A tryptophan lies among the helices that form this site on a core-binding (CB) domain-containing protein from Coemansia biformis, and a helical minibinder of 63 residues is modelled against it. Nothing here has been tested at the bench: the structures and all changes in binding are computed.

Target sequence: MLYTDIELQRAKDIVETCDTVSPRTKGCYSSRIATWIHFCNTCCSGDDLITEQRLADYVEWLVSSGTAEHIRQGTTHIQQVIRNQLHGVMCYWRIQNGGRTDVSDPRQGPIFAEKWQQIAGHYSHLY

Starting binder: MEEIEFVVSLFSQNLSNKASLISAKQFLEAVEEAIEKSSGKEKEYLLSIKKRLEKIIAESEAQ

Structure prediction before any mutation:
Amino acid sequence: MLYTDIELQRAKDIVETCDTVSPRTKGCYSSRIATWIHFCNTCCSGDDLITEQRLADYVEWLVSSGTAEHIRQGTTHIQQVIRNQLHGVMCYWRIQNGGRTDVSDPRQGPIFAEKWQQIAGHYSHLY
Amino acid sequence: MEEIEFVVSLFSQNLSNKASLISAKQFLEAVEEAIEKSSGKEKEYLLSIKKRLEKIIAESEAQ
Repeated sequence: MLYTDIELQRAKDIVETCDTVSPRTKGCYSSRIATWIHFCNTCCSGDDLITEQRLADYVEWLVSSGTAEHIRQGTTHIQQVIRNQLHGVMCYWRIQNGGRTDVSDPRQGPIFAEKWQQIAGHYSHLY
Repeated sequence: MEEIEFVVSLFSQNLSNKASLISAKQFLEAVEEAIEKSSGKEKEYLLSIKKRLEKIIAESEAQ
């Protein structure tokens, strides 16, 4: 985990605004949102708005970070890790958008879909 | 090794992307750490990866 205690506390505060999430899910989502915040602080100058482009950049960063961990310590299941991370980030996306119906899910946009197909295609060849 | 090649290919596709540039620099640091702990053919391979990443970073910064 690369995020700081400050990033984690912010993520916990964000998750607490979502009353529909179980305590177990809050713990998982806090970590995943903290990872997103850390990415934004290190790669996006601190702007943590969830957009289609930033989400594409995020999954690319997760691939490279996961591969760096593989170089250091061994293989992980990078694709499933990314899916799990995105579930937490989408919780934050819903909070950012306040339940508005006129904002499309960023995972369905063409920029993200193209990047995700590239990543998913790569990992499907490993099994 | 296939994972390393995939990551390098992702960075080469995003030369004008600022977040990708920062990610590439972070990945280069991990490769440099691995080079210090490696020997033989593994080290030669990682040195070639370092050269490719440095070229990608330089090209991205020239954008």

The binder's first two helices and their connecting loop face the target, with binder Q26 hydrogen-bonding to that tryptophan, W61. Each candidate is compared with the parent sequence, the best design up to that point. Swaps always name binder residues.

What does F27S/A30P do to the second helix, where F27 rests on target S64, T67, A68 and I71, and A30 on A68?

Prediction: Affinity decreases sharply, and no reliable bound structure emerges. Serine gives up a broad nonpolar surface and proline tends to disrupt helices, so either swap could be responsible.

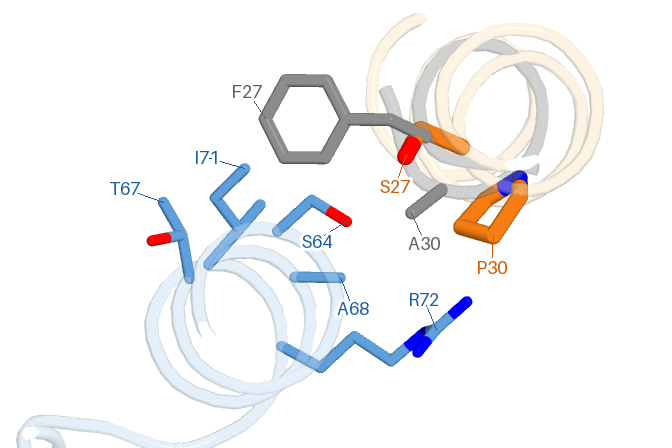
F27S/A30P beside target S64, T67, A68, I71 and R72, with old side chains gray, new ones orange and target residues blue. These views use one predicted model apiece and draw its polar contacts as dashes; only those that persist from model to model count as bonds in the text.

How does F27L alone fare on that same patch?

Prediction: It underperforms in silico. Leucine keeps target T67 and A68 but loses S64 and I71, suggesting that it takes the larger ring to span the patch.

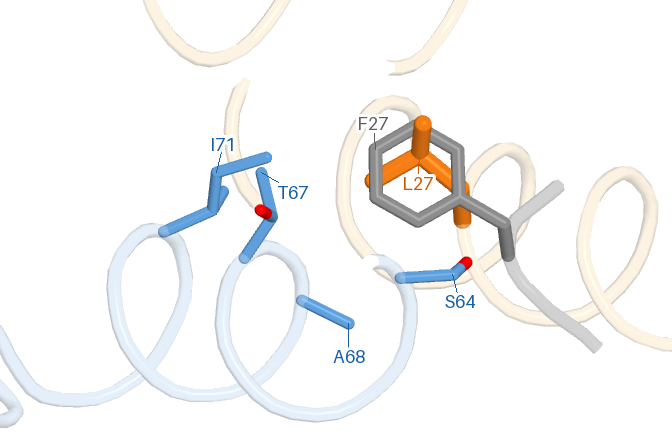
F27L with target S64, T67, A68 and I71.

What follows from S20Y, which replaces a serine hydrogen-bonded to target E60?

Prediction: Binding is expected to weaken. Tyrosine lies against target E60 and bonds to K115, but the hydrogen bonds from binder positions 20 and 14 to E60 both disappear. A small polar group probably fits better here.

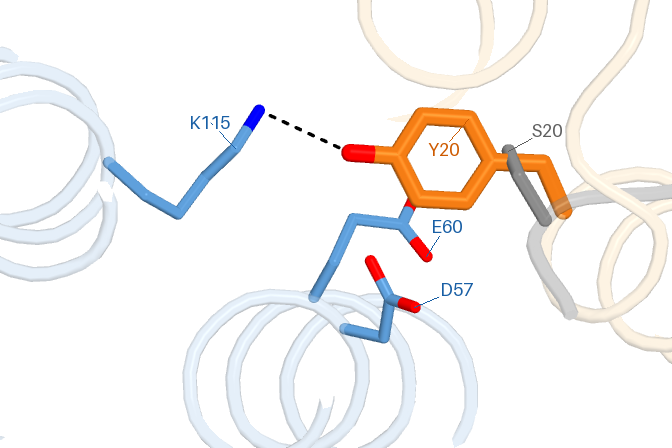
S20Y near target D57, E60 and K115.

What about E3A/L10H, given that E3 grazes target T67, H122 and L126, while L10 sits on E60, V63 and Q118?

Prediction: Affinity is essentially unchanged, and the parent sequence stays. Alanine touches target Y123, while histidine bonds to E60 and K115 and contacts I119. Position 10 leaves target V63 and Q118, and binder Q13 loses its bond to Q118, so gains and losses may cancel.

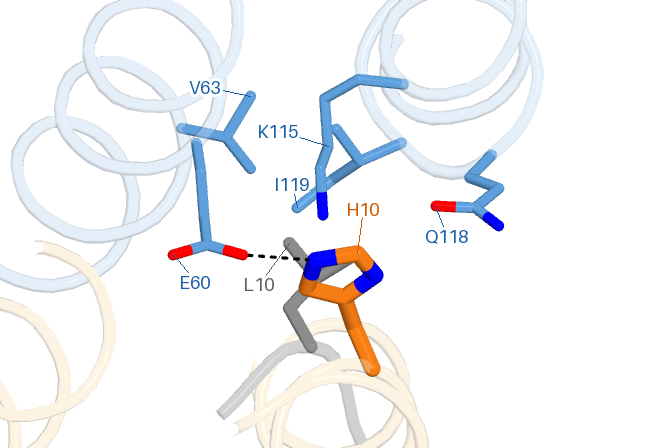
L10H among target E60, V63, K115, Q118 and I119.

How does A30K affect a position that contacts target A68?

Prediction: Affinity increases, and A30K joins the parent sequence. Lysine still meets target A68. Binder K37 now lies against target R72 and makes a backbone hydrogen bond with it, as binder E33 loses its salt bridge there, and binder E3 reaches target T75. The benefit may come from this resettling.

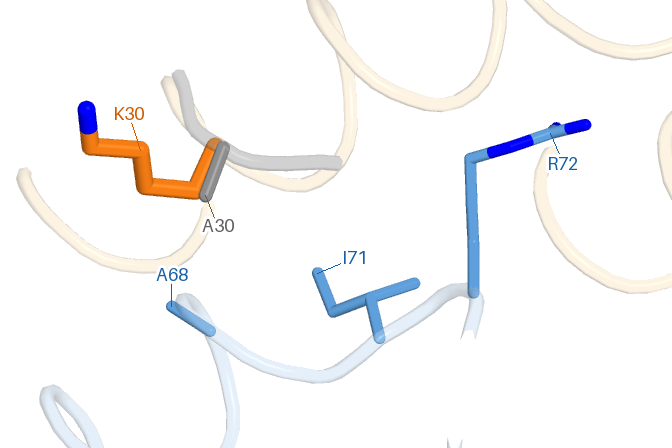
A30K beside target A68, I71 and R72.

What happens with V7H/S23M, when V7 contacts target V63, S64 and T67, and S23 only brushes F39, C43 and W61?

Prediction: The pair is expected to reduce affinity. Methionine reaches target D57, E60 and W61, but histidine loses T67, and binder F6 and L10 come off target V63. Either larger side chain might displace the first helix.

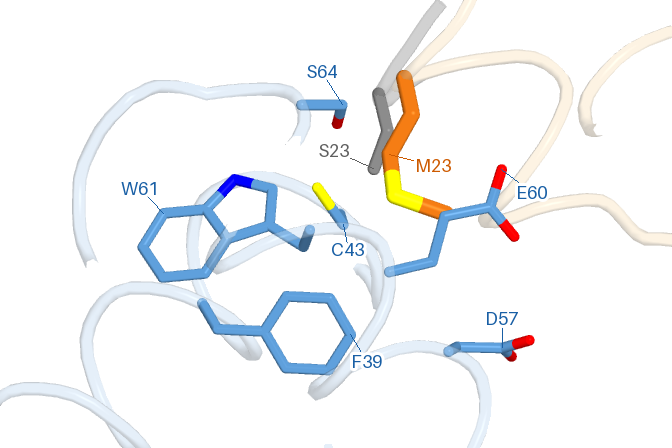
S23M with target F39, C43, D57, E60, W61 and S64.

And S23L by itself, at that lightly touching serine?

Prediction: This is a loss in modelled affinity. Leucine presses against target E60 and W61, while binder Q26 loses its bond to W61 and binder L10 leaves target V63. Extra bulk here seems to cost the neighbors their contacts.

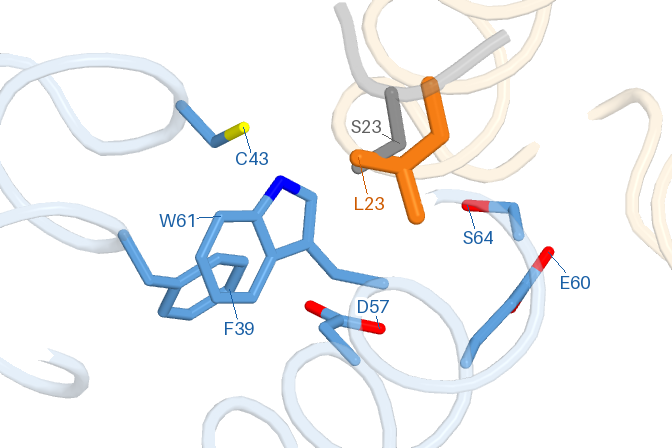
S23L with target F39, C43, D57, E60, W61 and S64.

What comes of E2L/L10W, with E2 lying on target H122 and L10 on V63 and Q118?

Prediction: The candidate badly underperforms in silico, with no dependable binding arrangement. Tryptophan may be too large for position 10, though the swap at position 2 could also be to blame.

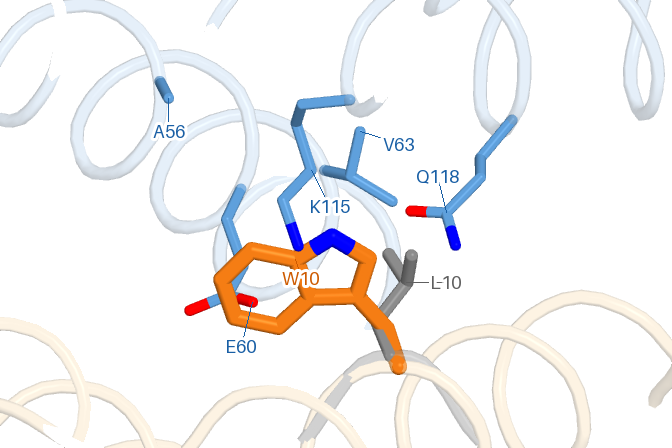
L10W near target A56, E60, V63, K115 and Q118.

How does E2I/N17M turn out, replacing that H122 contact and the loop asparagine bonded to target D57?

Prediction: A large loss is expected, and the binder's placement becomes uncertain. Methionine cannot supply asparagine's hydrogen bond, but this pair also repeats a nonpolar swap at position 2, so the cause is unresolved.

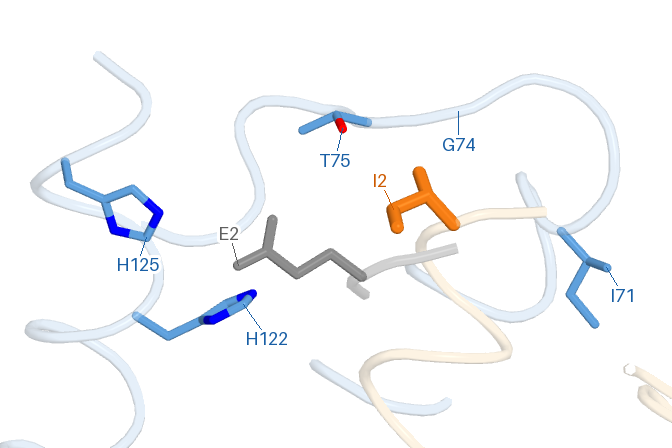
E2I near target I71, G74, T75, H122 and H125.

What is the effect of I22L/K30Y, where I22 touches target C43 and K30 touches A68?

Prediction: The swaps impair modelled binding. Both direct contacts survive, yet the links gained with lysine, binder K37 to target R72 and binder E3 to target T75, vanish. That hints at position 30 without clearing I22L.

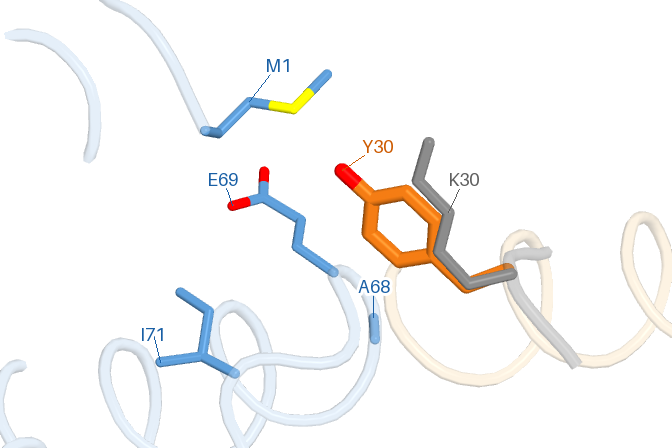
K30Y with target M1, A68, E69 and I71.

What does E3L do, now that the glutamate lies against target T75 and Y123?

Prediction: Affinity falls steeply, leaving no credible model of the complex. Leucine may be too bulky and nonpolar for this spot; alanine was tolerated in an earlier pair, so the charge may not be indispensable.

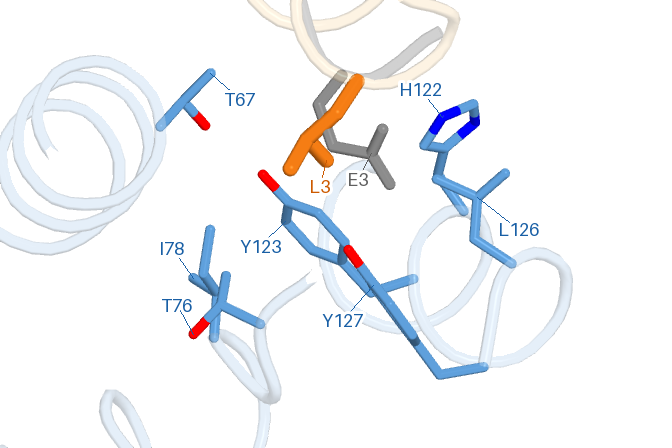
E3L near target T67, H122, Y123 and L126.

How does E3K/I22T fare, changing that glutamate along with the isoleucine on target C43?

Prediction: It is expected to reduce affinity greatly, and the binder finds no convincing position. The reversed charge and the reduced nonpolar surface are both plausible causes.

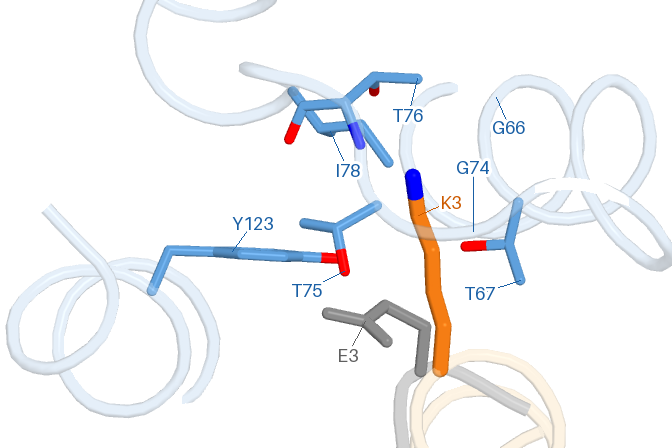
E3K near target T67, T75, T76 and Y123.

What about E3Q/I4N, which alters the same glutamate and the isoleucine resting on target I71?

Prediction: Binding is severely impaired in the model, with no trustworthy complex. Glutamine keeps the shape without the charge, and asparagine puts a polar group against a hydrocarbon side chain. Their effects cannot be separated.

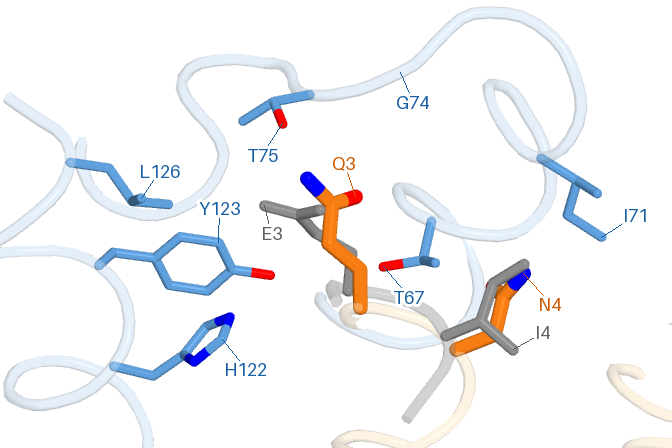
E3Q/I4N with target T67, I71, T75, H122 and Y123.

What does N14V change in the loop, where the asparagine currently just skims target E60 and K115?

Prediction: Affinity drops heavily, and the bound arrangement is unresolved. Such faint contacts do not explain this. Asparagine may support a turn that branched valine accommodates poorly.

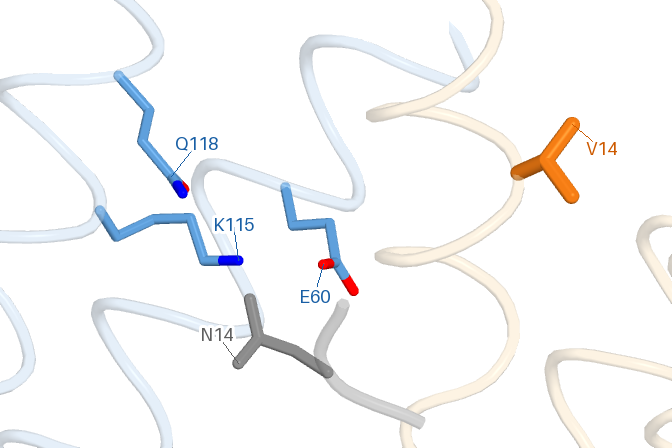
N14V near target E60, K115 and Q118.

How does F6L behave where the ring meets target V63, I119 and H122?

Prediction: This is a major loss in silico, without a well-defined complex. Leucine is also hydrophobic, so the ring's size and flat shape probably matter for bridging two target helices.

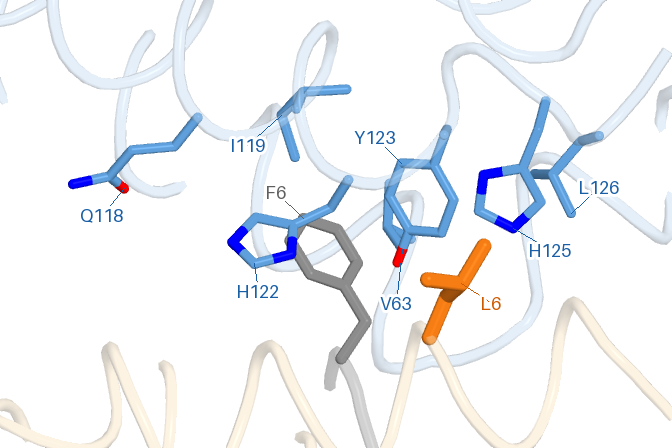
F6L among target V63, Q118, I119, H122 and Y123.

What results from N17S, at the loop residue hydrogen-bonded to target D57?

Prediction: It outperforms the parent sequence in silico and is carried forward. Serine keeps the bond, and binder N14 now bonds to target D57 too. The shorter side chain may let the loop settle closer.

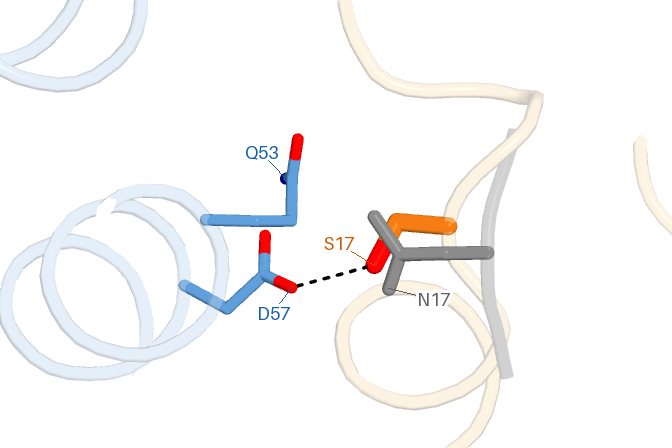
N17S beside target Q53 and D57.

What does F27L do in this new background, with the ring still covering target S64, T67, A68 and I71?

Prediction: Affinity decreases. Leucine only grazes target S64, while binder I4 leaves target I71 and binder V7 leaves target V63. New contacts with target Q53 and K115 evidently do not compensate, which suggests that the ring helps seat both helices.

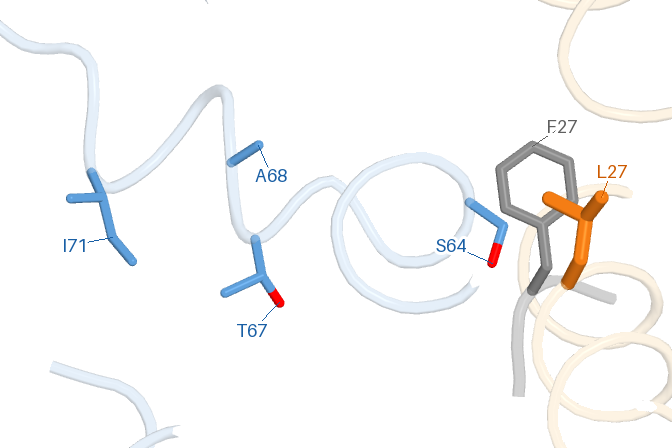
F27L against target S64, T67, A68 and I71.

What happens with E2S/K30R, when E2 now has no stable partner and K30 rests on target A68?

Prediction: The pair is expected to enhance affinity, and both swaps are kept. Serine lightly touches target H122, and arginine stays on A68. These contacts say little about the gain, and neither swap can be credited alone.

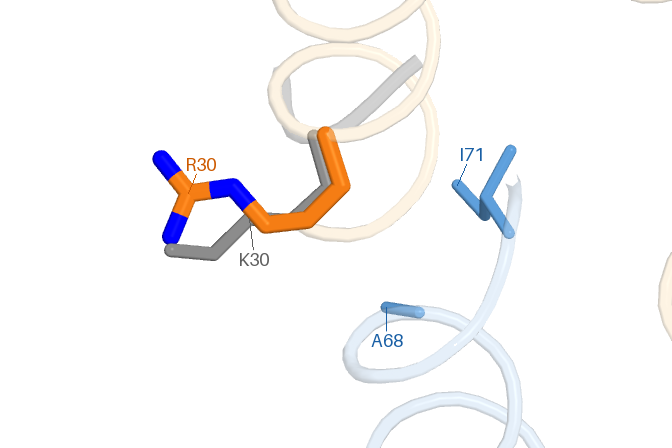
K30R beside target A68 and I71.

That candidate is the best overall. It differs from the start by E2S/N17S/A30R, outperforms it by a wide margin in silico, and has a confidently modelled interface.

Final binder: MSEIEFVVSLFSQNLSSKASLISAKQFLERVEEAIEKSSGKEKEYLLSIKKRLEKIIAESEAQ

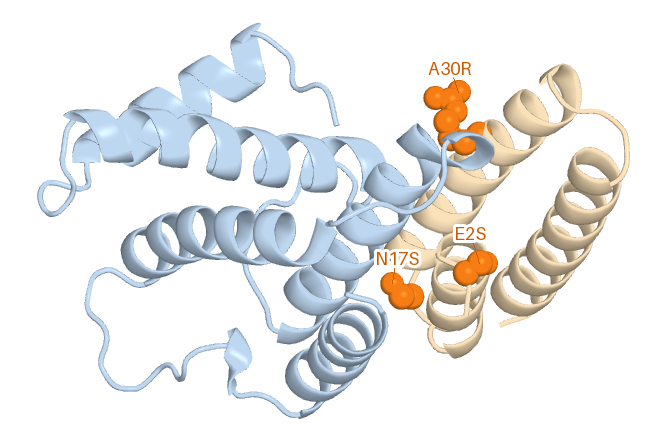
The final complex, with the target pale blue, the binder pale orange and the side chains that differ from the start as orange spheres.

For this target, the predictions favor two aromatic anchors: binder F6 against target V63, Q118, I119 and H122, and binder F27 across target S64, T67, A68 and I71. Binder I4, V7, L10, F11 and I22 supply the surrounding nonpolar packing.

The target's acidic D57 and E60 are best met by small hydrogen-bond donors, namely binder N14, S17 and S20. Serine at binder position 23 appears to leave room for Q26 to reach target W61. Glutamate suits position 3, where it ends up bonding to target H122 and Y123. A long basic side chain is favored at position 30, with binder K37 and E42 engaging target R72 in the final model.

The predictions argue against shrinking either phenylalanine, adding bulk at positions 20 or 23, or placing leucine at 3 or valine at 14. Nonpolar residues at 2, tryptophan at 10, and proline or tyrosine at 30 are also suspect, though they appear only in paired swaps.